Client: The target is a GNAT family acetyltransferase from Lachnospiraceae: MVQRKDLLHLSFYEKSPYLGSDGPLRYRIEKSEEGEDDAKKKVMKVTIWPGPFSFDKTPEEKMSSVNFEFKEEALDEIAKWISEKSSEMKES

The starting nanobody, numbered sequentially along its chain, is: DVQLQASGGGSVQAGGSLRLSCVASQNLGNNYFGGWYRQVPGSQRERVALIFLDYTHYAGSVEGRFTISRDNAKNSIYLQMNNLKPEDSAVYYCRASHEGEYWGQGTQVTVSS

Computed backbone of the complex, before any changes:
Amino acid sequence: MVQRKDLLHLSFYEKSPYLGSDGPLRYRIEKSEEGEDDAKKKVMKVTIWPGPFSFDKTPEEKMSSVNFEFKEEALDEIAKWISEKSSEMKES
Amino acid sequence: DVQLQASGGGSVQAGGSLRLSCVASQNLGNNYFGGWYRQVPGSQRERVALIFLDYTHYAGSVEGRFTISRDNAKNSIYLQMNNLKPEDSAVYYCRASHEGEYWGQGTQVTVSS
């Protein structure tokens, strides 16, 4: 289970991605952009995959990503979302 | 809005096999959580199998007998059920979870002694 306190403050993500795991689920949280040209905006890109390899060794087609708003409140949503997906991978 | 259509149920004698299919109304890509659930009247719906990317997981009662798979070109999730037992009789529902959650209408599986 991933709780909000397991994730870092927003300022960390301005400079660096964060890597973690929850049971069978691995995740990476990073600043990214969506949109084109003048409509580009910062987002928080959350990537999840089942492993067994690290992010750098896992092909993109074997990972799943979702964007959240780049703001402190989104980190609460991200923690809940990651925990939800980890729970789905575990036996019900 | 995604719609799922489940099919492939039917009646079979114990020891037999069935293959369930679940077709999505649009392409969900490779990145969704797919699953099969089953329910008998008066009981809660239980998860039978899960697939997410290369990851699969099965309920203990069906492990070794059931296989979940998918064919993304056909927007389909499958459940191969081998060595069926009377206790496998249920309505089977497929589920896909992406950003939303979608359920098929169910297909009846009846296994007689």

Consultant: Every structure and binding outcome here is computed, not measured.

Client: Binder Leu53 rests against target Pro50, Lys62 and Met63, while binder His98 grazes target Lys85. With L53I and H98N, would the nanobody hold on more firmly?

Consultant: Yes, the prediction is firmer binding, so this becomes the incumbent, the best design so far and the base for further mutations. Ile53 keeps the same partners, Asn98 makes a backbone hydrogen bond to Lys85, and binder Phe52 picks up target Trp49. Neither mutation can be credited alone.

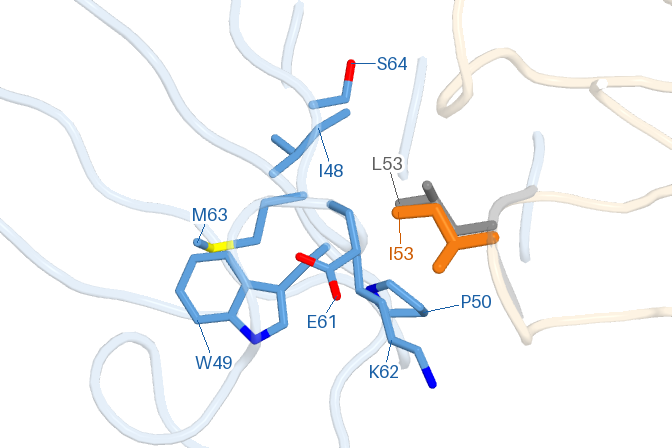
L53I near target Pro50, Lys62 and Met63, with the old side chain gray, the new one orange and target residues blue. Each close-up shows one of several predicted models, with close polar atoms joined by dashes; a bond that most other predictions lack is treated as absent in the text.

Client: Evaluate I53Y, which replaces the isoleucine lying against target Pro50, Lys62 and Met63.

Consultant: It probably underperforms the incumbent by a wide margin. No reliable binding arrangement emerges, perhaps because a spot that accepts leucine or isoleucine cannot fit an aromatic ring.

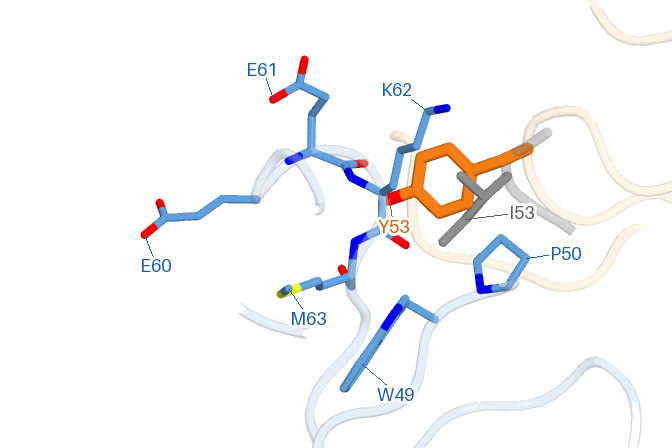
I53Y beside target Pro50, Lys62 and Met63.

Client: Binder Phe33, in CDR1, contacts target Ile48, Lys85, Glu88 and Met89. Does F33N improve binding?

Consultant: No, predicted binding declines sharply. The nanobody docks differently, with Asn33 hydrogen-bonding to the backbone of target Pro17 and Leu19. A small amide presumably cannot replace the ring's broad nonpolar surface.

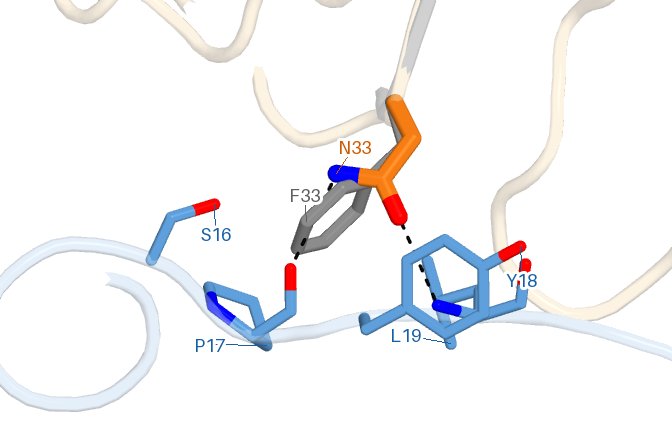
F33N near target Pro17 and Leu19, with the old binder laid onto the new pose.

Client: Binder Asn31 hydrogen-bonds to target Glu61, Met63 and Ser64. Binder Phe52 and Tyr55 share target Pro50 and Met89, and binder Asp54 pairs with target Lys62. Is the variant with N31G, F52Y, D54Q and Y55R worse?

Consultant: Yes, it is predicted to be far worse, with no convincing complex. Losing a negative charge and altering both aromatics could each hurt, but their effects cannot be separated.

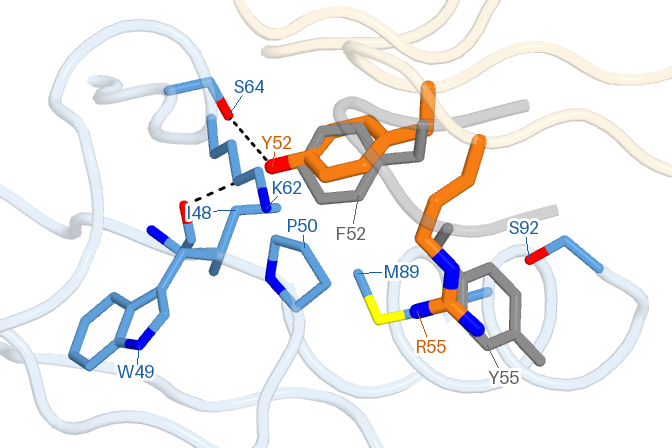
F52Y and Y55R among target Ile48, Trp49, Pro50 and Met89.

Client: Binder His57, in CDR2, hydrogen-bonds to the backbone of target Glu91 and touches Ser92 next to it. Does H57D leave binding better or worse?

Consultant: Worse, by the prediction. Asp57 has no lasting contact, and binder Phe33 loses target Ile48. A carboxylate may be unwelcome near the acidic Glu91.

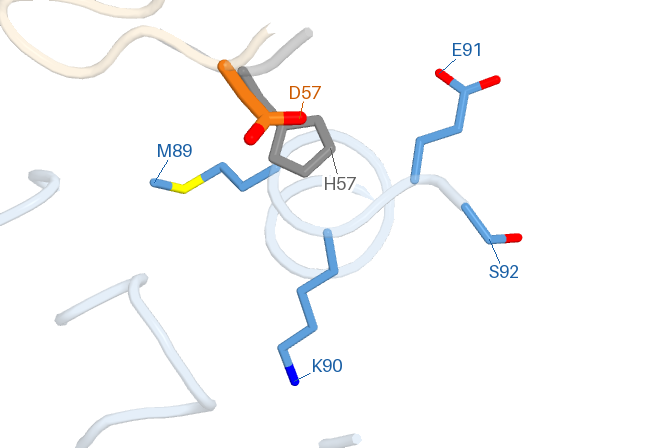
H57D beside target Glu91 and Ser92.

Client: Binder Asn30 brushes target Glu61. Binder Tyr55 lies against target Pro24, Pro50 and Met89, while binder His57 and Asn98 hydrogen-bond to target Glu91 and Lys85, respectively. Would N30D, Y55D, H57Y and N98Q tighten the grip?

Consultant: No, the expected grip is much weaker, and the nanobody cannot be placed reliably. Aspartate against two prolines and a methionine is a plausible cause, though it is not isolated.

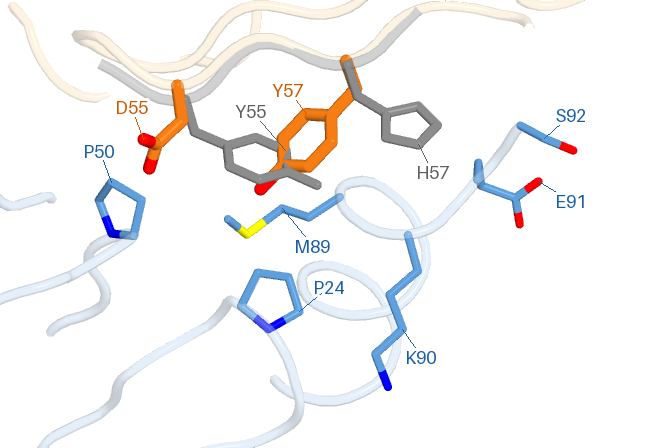
Y55D and H57Y, overlaid on the earlier pose, near target Pro24, Pro50, Met89 and Glu91.

Client: Binder Phe33 and Tyr55 both touch target Met89, and binder His57 and Glu99 meet target Glu91 and Val66, respectively. Assess F33Y, Y55F, H57F and E99K together.

Consultant: This variant probably falls far short of the incumbent. No dependable pose appears. Adding a hydroxyl to one packed ring and removing it from another might upset the fit, but any of the four mutations could be responsible.

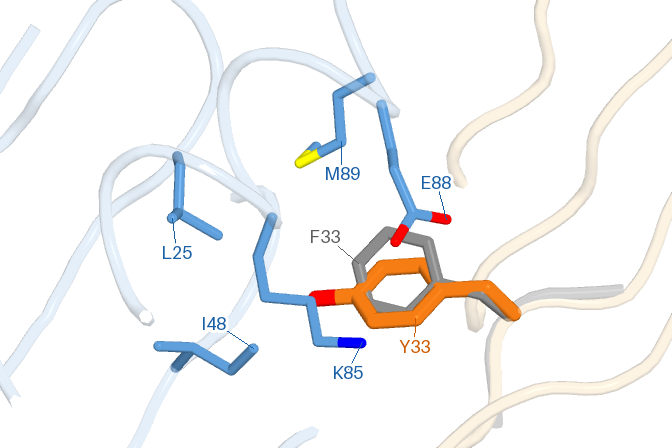
F33Y, overlaid on the earlier pose, among target Ile48, Lys85, Glu88 and Met89.

Client: Target Glu88 touches binder Phe33 and forms a salt bridge with binder Arg95. Is binding improved by F33V with R95Y?

Consultant: No, computed binding drops steeply, leaving no credible arrangement. The pair shrinks a hydrophobic side chain and removes a positive charge, which may loosen two holds on the same target helix.

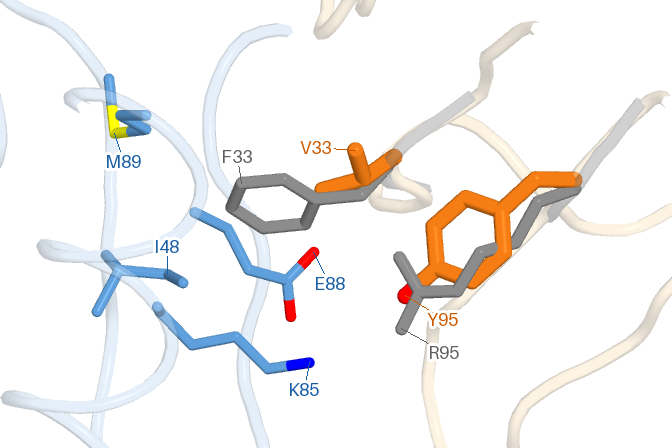
F33V and R95Y, overlaid on the earlier pose, near target Lys85, Glu88 and Met89.

Client: H57V replaces the histidine contacting target Glu91 and Ser92. Is this variant worse?

Consultant: No, it is predicted to bind better and becomes the incumbent. Val57 sits against Glu91 without the hydrogen bond. The gain comes despite binder Leu50 losing target Met89 and binder Glu63 nearing the like-charged Glu91. Aspartate also gives up that bond, so valine's compact, uncharged surface may make the difference.

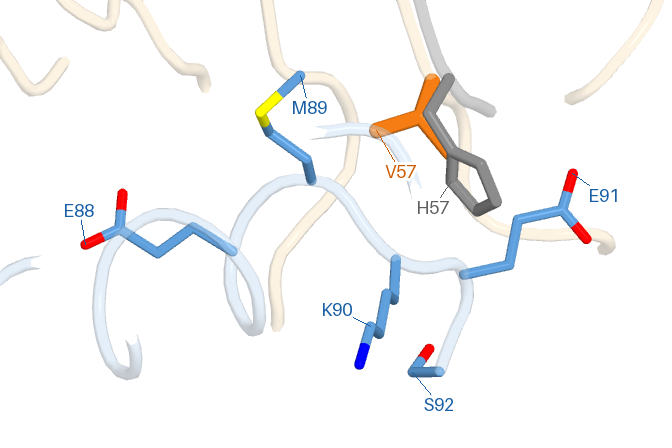
H57V alongside target Glu91 and Ser92.

Client: Binder Asn30 only skims target Glu61. Tell me whether N30Y is better or worse.

Consultant: Neither; modelled binding looks about equal, and the incumbent stays. Tyr30 leans on Glu61 more fully, but that contact apparently adds little.

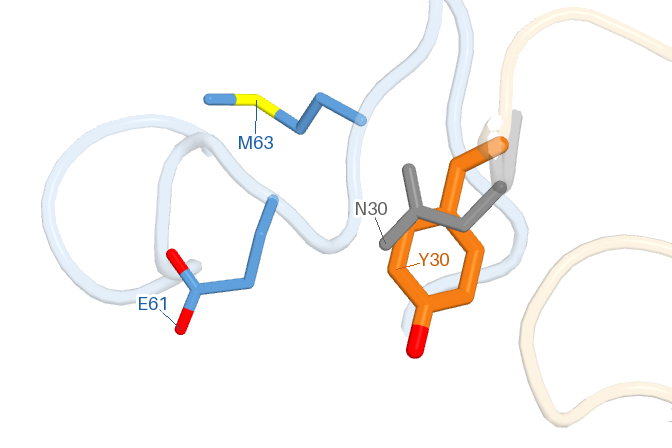
N30Y near target Glu61 and Met63.

Client: Binder Asp54, in CDR2, makes a salt bridge with target Lys62. Would D54G hold the target more firmly?

Consultant: No, far less firmly in the prediction, with no trustworthy pose. Glycine removes the charge and may make the loop too flexible.

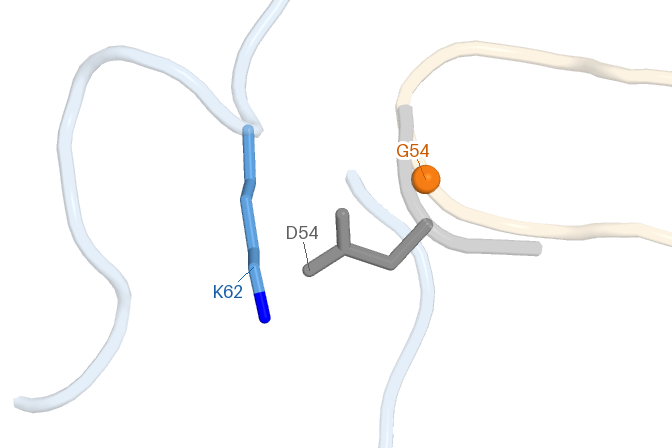
D54G next to target Lys62.

Client: Binder Arg95, in CDR3, pairs with target Glu88. How does R95M compare with the incumbent?

Consultant: It probably performs much worse, and no well-defined complex forms. Methionine is long but neutral, suggesting that arginine's charge matters here.

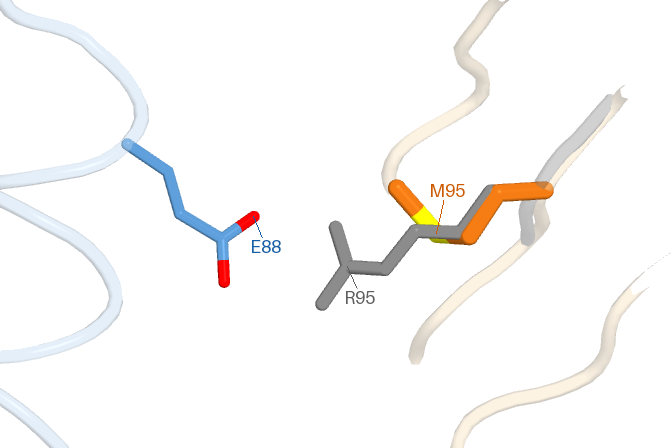
R95M, overlaid on the earlier pose, beside target Glu88.

Client: Binder Ser97 makes only glancing contact with target Lys85. Does the S97G version bind better?

Consultant: No, expected binding falls greatly, and the docking is uncertain. So faint a contact does not explain this; serine may help maintain the shape of CDR3.

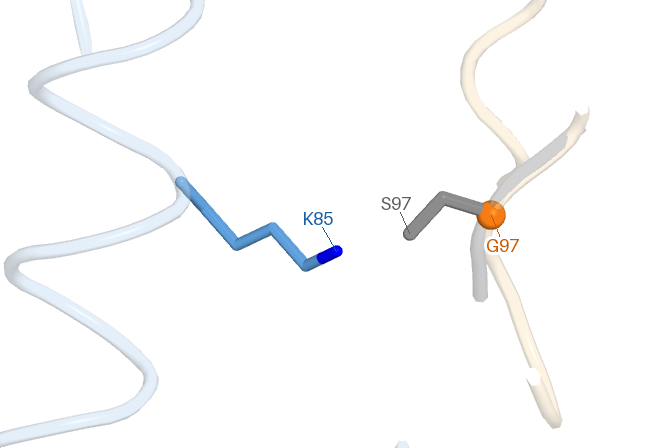
S97G, overlaid on the earlier pose, near target Lys85.

Client: Binder Glu99, also in CDR3, rests on target Val66. Is E99L worse than the incumbent?

Consultant: No, its predicted binding is better, and it is carried forward. Leu99 reaches target Val66, Phe68 and Trp81, a hydrophobic patch that likely suits leucine better than a carboxylate. Binder Asn98 gains a backbone hydrogen bond to Trp81, while binder Asn31 loses one to the backbone of target Met63.

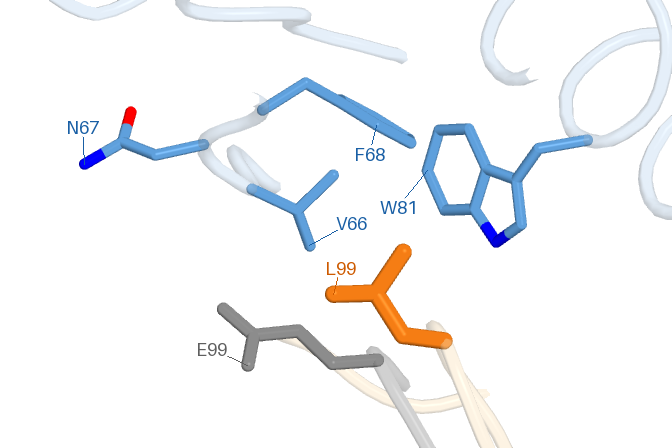
E99L with target Val66, Phe68 and Trp81.

Client: Binder Tyr58 hardly reaches target Glu91. Does Y58L help or hurt?

Consultant: Neither; computed binding is on a par, so tyrosine stays. Leu58 makes no persistent contact, as one would expect of a peripheral position.

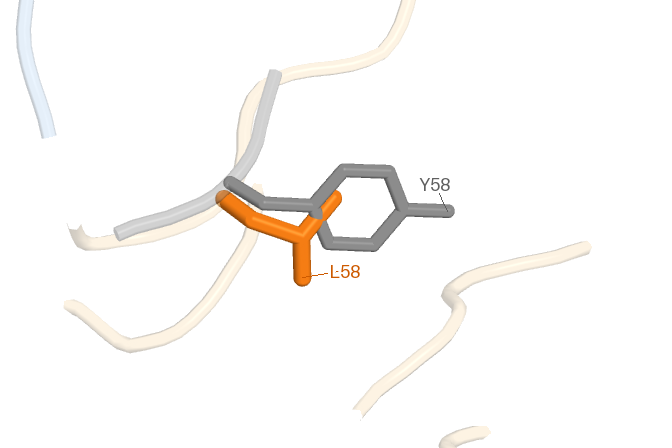
Y58L, with no target residue close enough to draw.

Client: Binder Leu28, Gly34 and Thr56 have no stable target contacts, while Asp54 pairs with target Lys62. Would L28G, G34H, D54E and T56I give a firmer hold?

Consultant: Yes, the modelled hold is firmer, making this the incumbent. Glu54 keeps the salt bridge and also lies against Lys62, perhaps through its extra length; the other three still make no regular contact. Binder Asn30 trades a hydrogen bond to target Glu61's backbone for bonds to target Ser64 and the Ser65 backbone, and binder Asn31 bonds to Glu61's backbone. The credit belongs to the set.

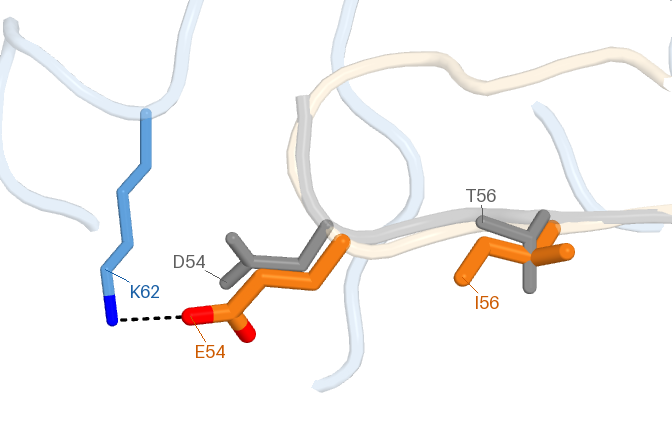
D54E and T56I with target Lys62.

Client: Which design is best overall?

Consultant: The one carrying L28G, G34H, L53I, D54E, T56I, H57V, H98N and E99L. It has a confidently modelled interface and is predicted to bind far better than the start: DVQLQASGGGSVQAGGSLRLSCVASQNGGNNYFHGWYRQVPGSQRERVALIFIEYIVYAGSVEGRFTISRDNAKNSIYLQMNNLKPEDSAVYYCRASNLGEYWGQGTQVTVSS

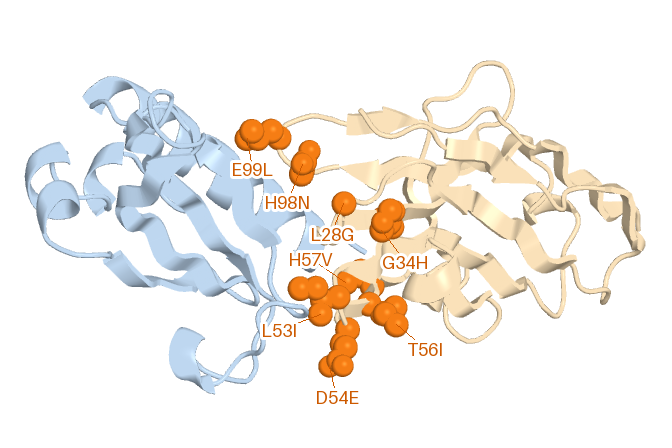
The final complex, with the target pale blue, the binder pale orange and side chains that differ from the start as orange spheres.

Client: What does this target want from a binder?

Consultant: The predictions favor an aromatic core of binder Phe33, Phe52 and Tyr55 around target Ile48, Pro50 and Met89, although only Phe33 is tested alone. Around it they favor aliphatic side chains: binder Ile53 by target Pro50, binder Val57 against target Glu91, and binder Leu99 on target Val66, Phe68 and Trp81.

They also favor two charge pairs, an acid at binder position 54 for target Lys62 and binder Arg95 for target Glu88. Hydrogen bonds from binder Asn30, Asn31, Ser97 and Asn98 complete the modelled interface.

On the binder, they argue against neutralizing either charge, shrinking Phe33, or placing tyrosine at 53, aspartate at 57 or glycine at 97.